# A nanobody interface on a pecan IF5A domain protein

An isoleucine on a β-strand, set in a surface rich in aspartates, marks the site examined here on the translation elongation factor IF5A C-terminal domain-containing protein of Carya illinoinensis.

Target sequence: MDQVPHVSRTGDQLIDISEDGFVSLLMDNGDTKDDLRLPTDDNLLGKIKDGFGEGKDLVLSVMSAMWEERICALKDIGPKN

Starting nanobody (VHH): EVQLVESGGGLVQAGGSLRLFCAASGFISSSHRMSWLRQAPGKRREWVALISSRSFPFYADSVKDRFTISRDNAKNTVSLQMNSLKPEDTAIYFCARDGGIRGRYYHDNYKYWGQGTQVTVSS

A model of the two together, with the target as the first chain:
Amino acid sequence: MDQVPHVSRTGDQLIDISEDGFVSLLMDNGDTKDDLRLPTDDNLLGKIKDGFGEGKDLVLSVMSAMWEERICALKDIGPKN
Amino acid sequence: EVQLVESGGGLVQAGGSLRLFCAASGFISSSHRMSWLRQAPGKRREWVALISSRSFPFYADSVKDRFTISRDNAKNTVSLQMNSLKPEDTAIYFCARDGGIRGRYYHDNYKYWGQGTQVTVSS
Repeated sequence: MDQVPHVSRTGDQLIDISEDGFVSLLMDNGDTKDDLRLPTDDNLLGKIKDGFGEGKDLVLSVMSAMWEERICALKDIGPKN
Repeated sequence: EVQLVESGGGLVQAGGSLRLFCAASGFISSSHRMSWLRQAPGKRREWVALISSRSFPFYADSVKDRFTISRDNAKNTVSLQMNSLKPEDTAIYFCARDGGIRGRYYHDNYKYWGQGTQVTVSS
């Protein structure tokens, strides 16, 4: 059993938000994650929804710890697509 | 049944342009994420571009600003316009469709894909 938690962060591109509050993220290698929910923090949630609705390129920070993943930050807002 | 047929490949000189087409049958391509991948001799397949079901395009860094992915819903096709081609773009190009979203567990945008079309870029 590992005694040191494995924590990592990745920056993944937001490609879609589903009507029931899930996000689809695109990783650098072309794989996707479709199973993460929008964050519950109101400020972060608002920034993500606003940027996505405006067509901006969003990079979301995904934190992986102890076999759980969650969106923890908005890392980059690029020019409009 | 789901079928994908790539076309438009050929031989082109460096700096040239080529447009690939992916003809879809057995499903409506505009309701799925569609991707282009390529495989050069002796290398693993690498992702090239993705167009979302909302038609937002995404690109690998190596092709960004040179390649353009797009849809033609009337023809049920996805295209890849390739400009400023380099010898390292030489590969078999495949289009691929996701497996659909079931239960929030999608880890593979490449469940369905065609036989590929060869692109050769000479120096």

Numbering is sequential along each chain. All structures and effects on binding are computed, not measured. Each candidate carries edits to the template, the best binder so far, and replaces it only by ranking higher.

## CDR1 and CDR2 around target Ile15

Leu50→Glu alters a CDR2 residue that grazes target Leu26. The complex is predicted to be far looser than with the template. No reliable pose emerges, but a carboxylate probably suits this nonpolar neighbor poorly.

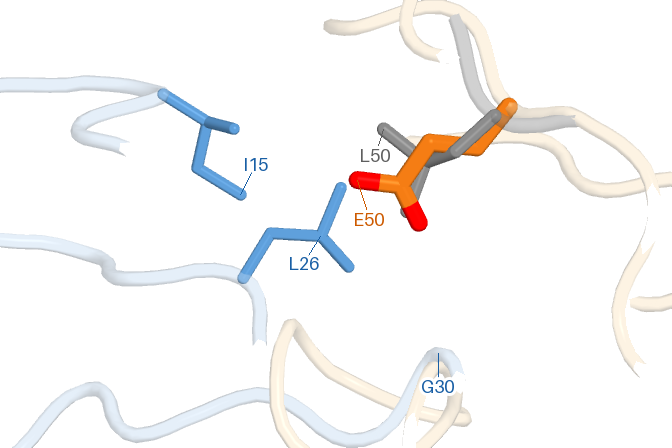
Leu50→Glu laid onto the template's pose, with the old side chain gray, the new one orange, and target Ile15, Leu26 and Gly30 blue. Only one of the repeated predictions is pictured each time, with dashes for its possible hydrogen bonds; some don't hold up in repeat predictions, and the text doesn't count them.

Arg33→Gln replaces a CDR1 residue that rests on target Ile15 and forms a salt bridge with Asp34. According to the prediction, this variant binds about as well as the template. Gln33 only brushes the target and the pose shifts. New contacts, including a salt bridge from binder Arg102 to target Asp20, may compensate.

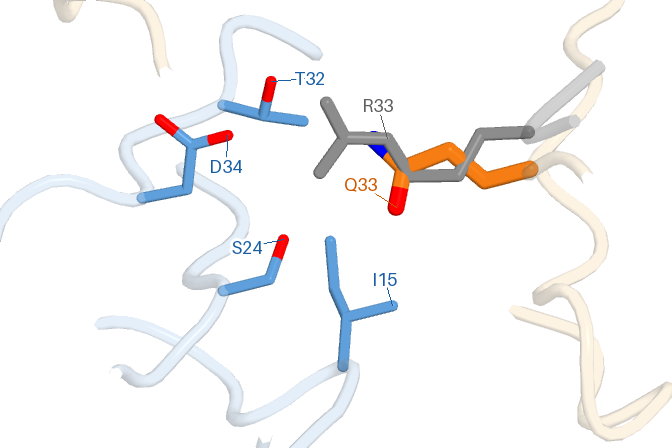
Arg33→Gln with target Ile15, Ser24, Thr32 and Asp34.

Ser52→Phe enlarges a CDR2 residue in marginal contact with target Ile15. Modelling places it below the template. The pose is uncertain, and the ring may simply lack room.

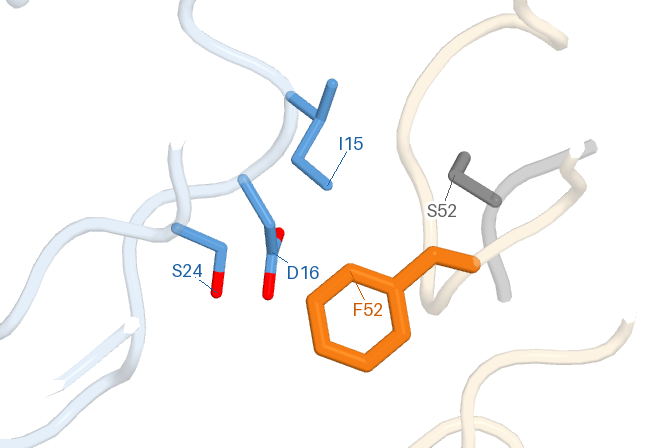
Ser52→Phe with target Ile15, Asp16 and Ser24.

## CDR3 beside target Asp34

Tyr106→Ala removes a CDR3 ring lying against target Asp34. The computed result is essentially no change from the template. Ala106 meets target Asp31 in a shifted pose, suggesting that the ring is dispensable.

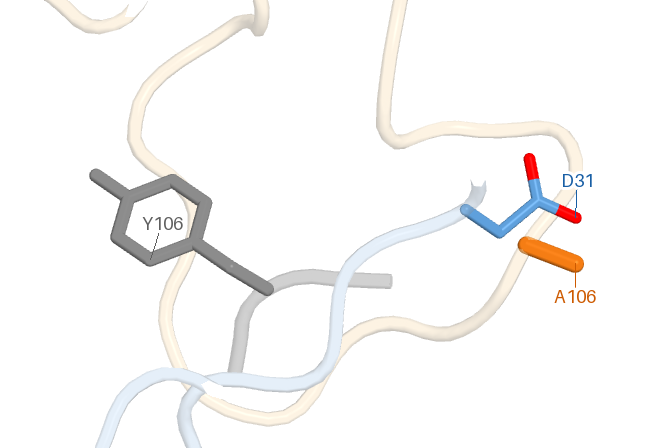
Tyr106→Ala with target Asp31, the old binder laid onto the new pose.

## The surface around target Leu26

Phe58→Leu changes a CDR2 residue that covers target Gln13, Ile15 and Leu26. The modelled complex is far looser than the template's. It has no dependable pose, perhaps because leucine cannot span the same patch.

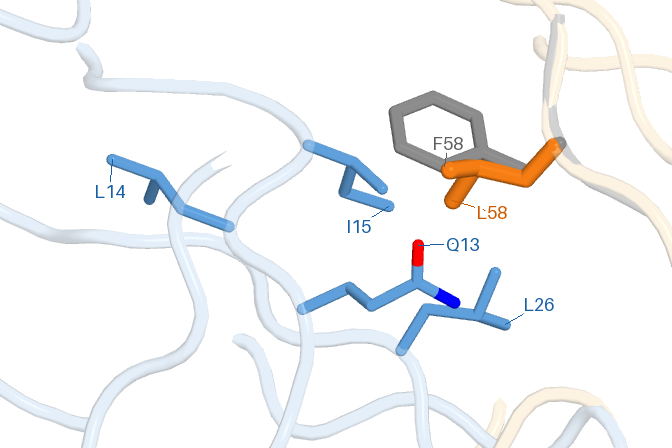
Phe58→Leu laid onto the template's pose, with target Gln13, Leu14, Ile15 and Leu26.

Phe58→Ile offers that patch a β-branched side chain. This variant is predicted to bind far worse than the template. The pose is again unresolved, suggesting that hydrophobicity alone cannot replace the flat ring.

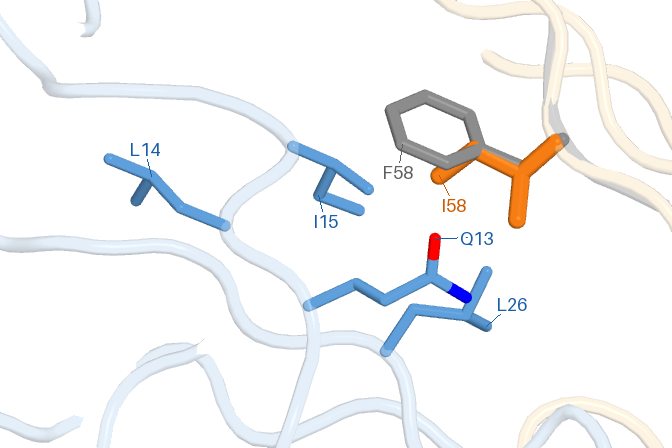
Phe58→Ile laid onto the template's pose, with target Gln13, Leu14, Ile15 and Leu26.

Leu50→Trp and Asn109→Tyr enlarge the CDR2 residue near target Leu26 and a CDR3 residue touching target Thr32. The prediction places the pair far below the template. No clear pose results; crowding is plausible, but either edit could be responsible.

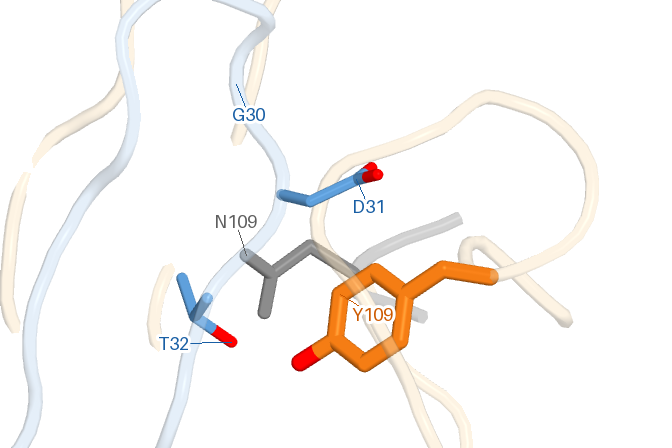
Asn109→Tyr laid onto the template's pose, with target Gly30, Asp31 and Thr32.

## CDR2 near target Phe52

Phe56→Arg replaces a CDR2 residue with no consistent target contact. The computed result is an improvement, and this candidate becomes the template. Arg56 lies against target Phe52 and Gly55, hydrogen-bonds to the backbone of Gly55 and Lys56, and forms a salt bridge with Asp57. Its length and charge probably engage partners the ring could not. Binder Arg54 also gains contacts with target Asp16 and Ile17.

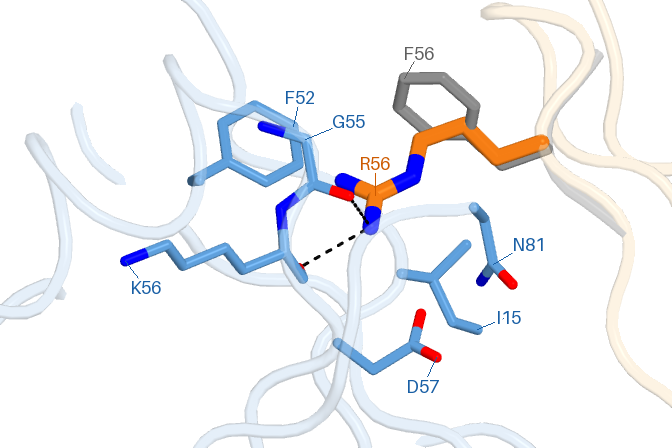
Phe56→Arg with target Phe52, Gly55, Lys56 and Asp57.

## The CDR3 and CDR2 faces

Arg104→Tyr and Asn109→Thr both alter CDR3. In the current template, Arg104 pairs with target Asp20 and touches Phe22 and Asp35, while Asn109 hydrogen-bonds to target Thr32. The complex is expected to be about as tight as the template's. Tyr104 meets target Met27 and Lys33 and hydrogen-bonds to Asp31, whereas Thr109 disengages. Gains and losses may cancel.

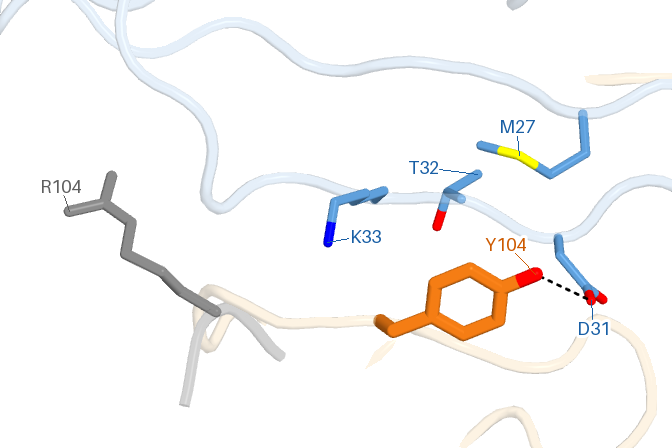
Arg104→Tyr with target Met27, Asp31, Thr32 and Lys33, the old binder laid onto the new pose.

Ser53→Arg and Phe58→Val change a CDR2 residue skimming target Asp16 and the ring over target Gln13, Ile15 and Leu26. According to the prediction, the variant binds far worse than the template. It finds no reliable pose. Loss of the ring fits the earlier results, although Arg53 may contribute.

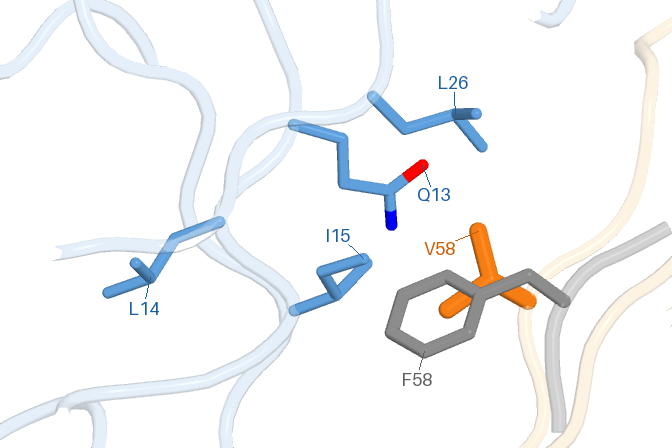
Phe58→Val with target Gln13, Leu14, Ile15 and Leu26.

Pro57→Gln and His107→Ile replace a CDR2 residue grazing target Asn81 and a CDR3 residue without a stable partner. Modelling places the pair above the template, and both edits are carried forward. Through their backbones, Gln57 hydrogen-bonds to target Asn81 and Ile107 to target Asp31. Ile107 also rests on target Gly30. Better backbone seating may explain the gain, but neither edit is tested alone.

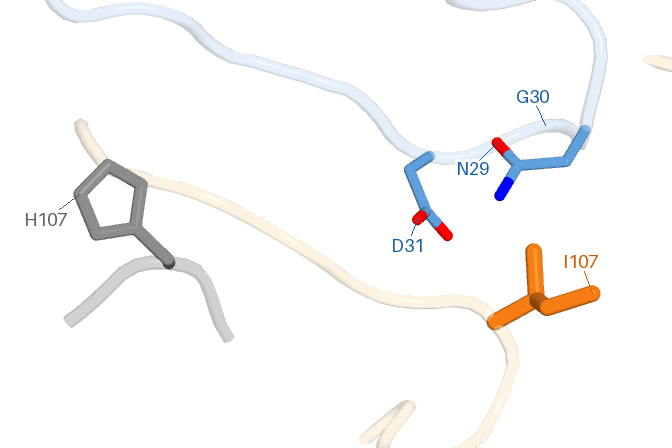
His107→Ile with target Asn29, Gly30 and Asp31, the old binder laid onto the new pose.

## CDR3 along target Thr32 to Asp35

Arg102→Asn shortens a CDR3 residue that forms a salt bridge with target Asp20 and touches Phe22, Asp34 and Asp35. The computed result is no appreciable change from the template. Asn102 makes no lasting contact, while binder Tyr105 reaches target Asp34. The salt bridge appears dispensable here.

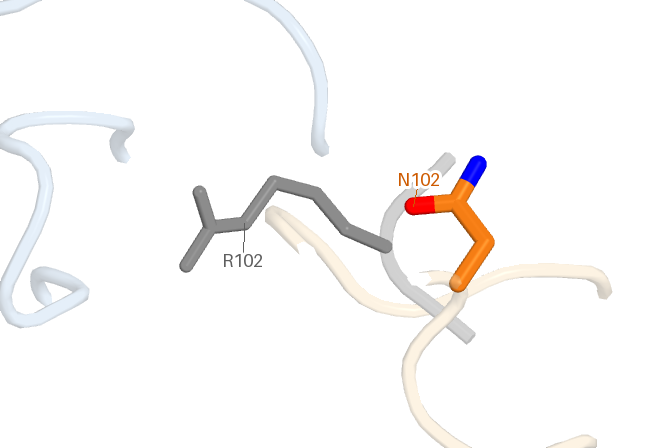
Arg102→Asn, the old binder laid onto the new pose, with no target residue near enough to draw.

Tyr105→Thr alters a CDR3 residue hydrogen-bonded to target Thr32, backbone to backbone. The complex is predicted to be tighter, and this candidate becomes the template. That bond persists, while binder Arg104 leaves target Asp35 and the like-charged Lys33 for Met27 and a salt bridge with Asp31. This rearrangement may help, as may threonine's preference for an extended backbone.

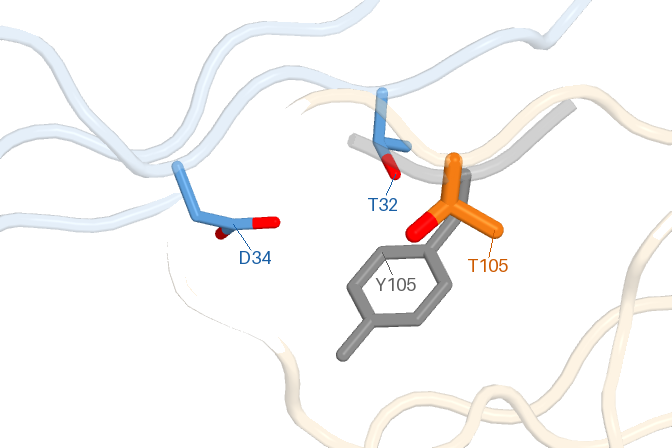
Tyr105→Thr with target Thr32 and Asp34.

## Target Ile15 and its acidic surroundings

Leu50→Arg and Arg56→Ala both change CDR2. Leu50 now sits against target Ile15, and Arg56 engages target Phe52, Lys56 and Asp57. The variant is predicted to bind far worse than the template. No trustworthy pose remains; charge beside a nonpolar patch and a lost salt bridge could each contribute.

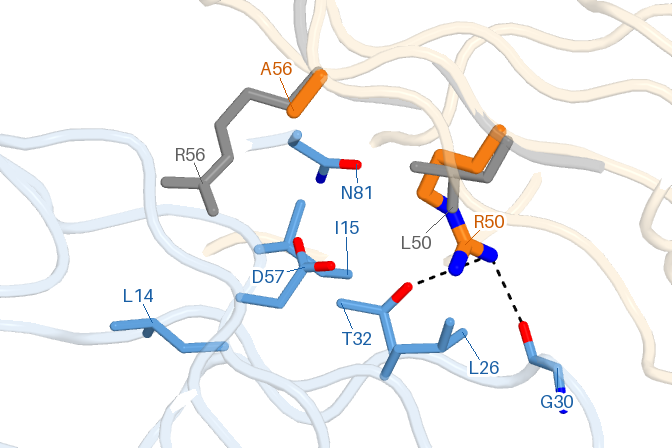
Leu50→Arg and Arg56→Ala with target Ile15, Leu26, Asp57 and Asn81.

Arg56→Ile and Arg102→Ile replace the arginines paired with target Asp57 and Asp20. The prediction places this candidate far below the template. In a shifted pose, Ile56 only skims target Asn81, and Ile102 meets target Ser18, Phe22 and Val23. Since Arg102→Asn is tolerated, position 56 is the likelier cause, though this is not isolated.

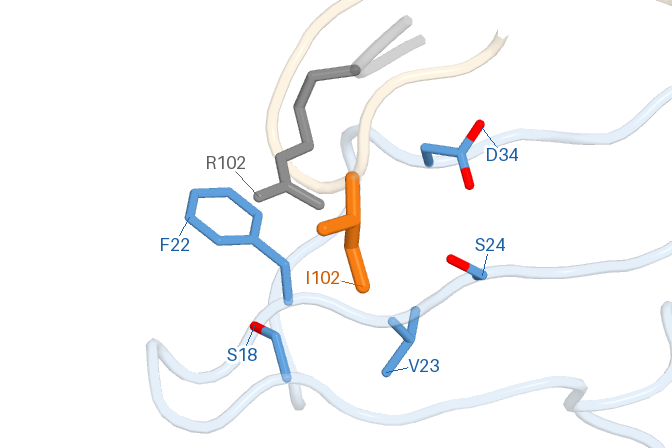
Arg102→Ile with target Ser18, Phe22 and Val23, the old binder laid onto the new pose.

Phe58→Ile and Gly103→Leu alter the ring over target Ile15 and a CDR3 glycine whose backbone hydrogen-bonds to that of target Asp34. The computed result is a large regression from the template. The pose is undetermined. Phe58→Ile alone has a similar effect on the starting design, so the cost of Leu103 is unknown.

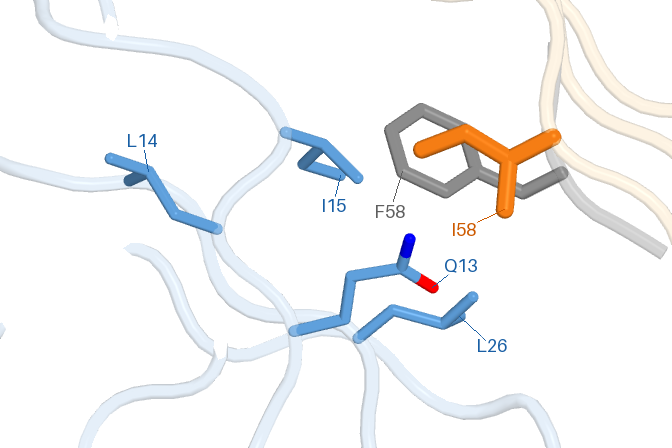
Phe58→Ile with target Gln13, Leu14, Ile15 and Leu26.

Arg33→Glu reverses the charge of the CDR1 residue that now touches target Ile15, hydrogen-bonds to Ser24 and Thr32, and pairs with Asp34. The modelled complex is far looser than the template's. Glu33 keeps the contacts with target Ile15 and Ser24 but loses the others. Because neutral glutamine is tolerated, albeit in the starting design, repulsion from target Asp34 is a likely reason.

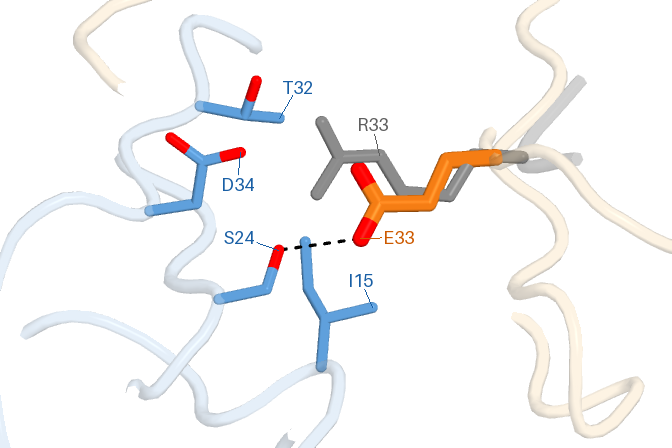
Arg33→Glu with target Ile15, Ser24, Thr32 and Asp34.

## The whole interface

The best design carries Phe56→Arg, Pro57→Gln, Tyr105→Thr and His107→Ile. It is predicted to bind far better than the starting design, with a confidently modelled interface.

Final nanobody: EVQLVESGGGLVQAGGSLRLFCAASGFISSSHRMSWLRQAPGKRREWVALISSRSRQFYADSVKDRFTISRDNAKNTVSLQMNSLKPEDTAIYFCARDGGIRGRTYIDNYKYWGQGTQVTVSS

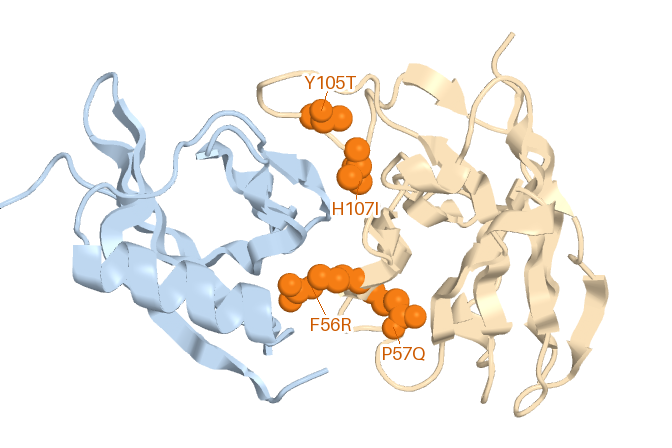
The final complex, with the target pale blue, the binder pale orange and side chains that differ from the start as orange spheres.

The predictions favor a nonpolar center bordered by positive charge. At the center, binder Phe58 covers target Gln13, Ile15 and Leu26, supported by binder Leu50 and the untested framework residue Trp47. At the border, a long cationic side chain at binder position 56 reaches target Asp57, while binder Arg33 and the untested Arg54 pair with target Asp34 and Asp16.

CDR3 hydrogen-bonds through its backbone to target Asp31, Thr32 and Asp34. Threonine is favored at binder position 105, as is Ile107 together with Gln57 in CDR2. Binder positions 102, 104, 106 and 109 tolerate some change.

In the binder, the predictions disfavor aliphatic replacements for Phe58, a bulky ring at position 52 and acidic residues at 33 or 50. Less certainly, because the evidence comes from paired edits, they also disfavor tryptophan or arginine at 50 and alanine or isoleucine at 56.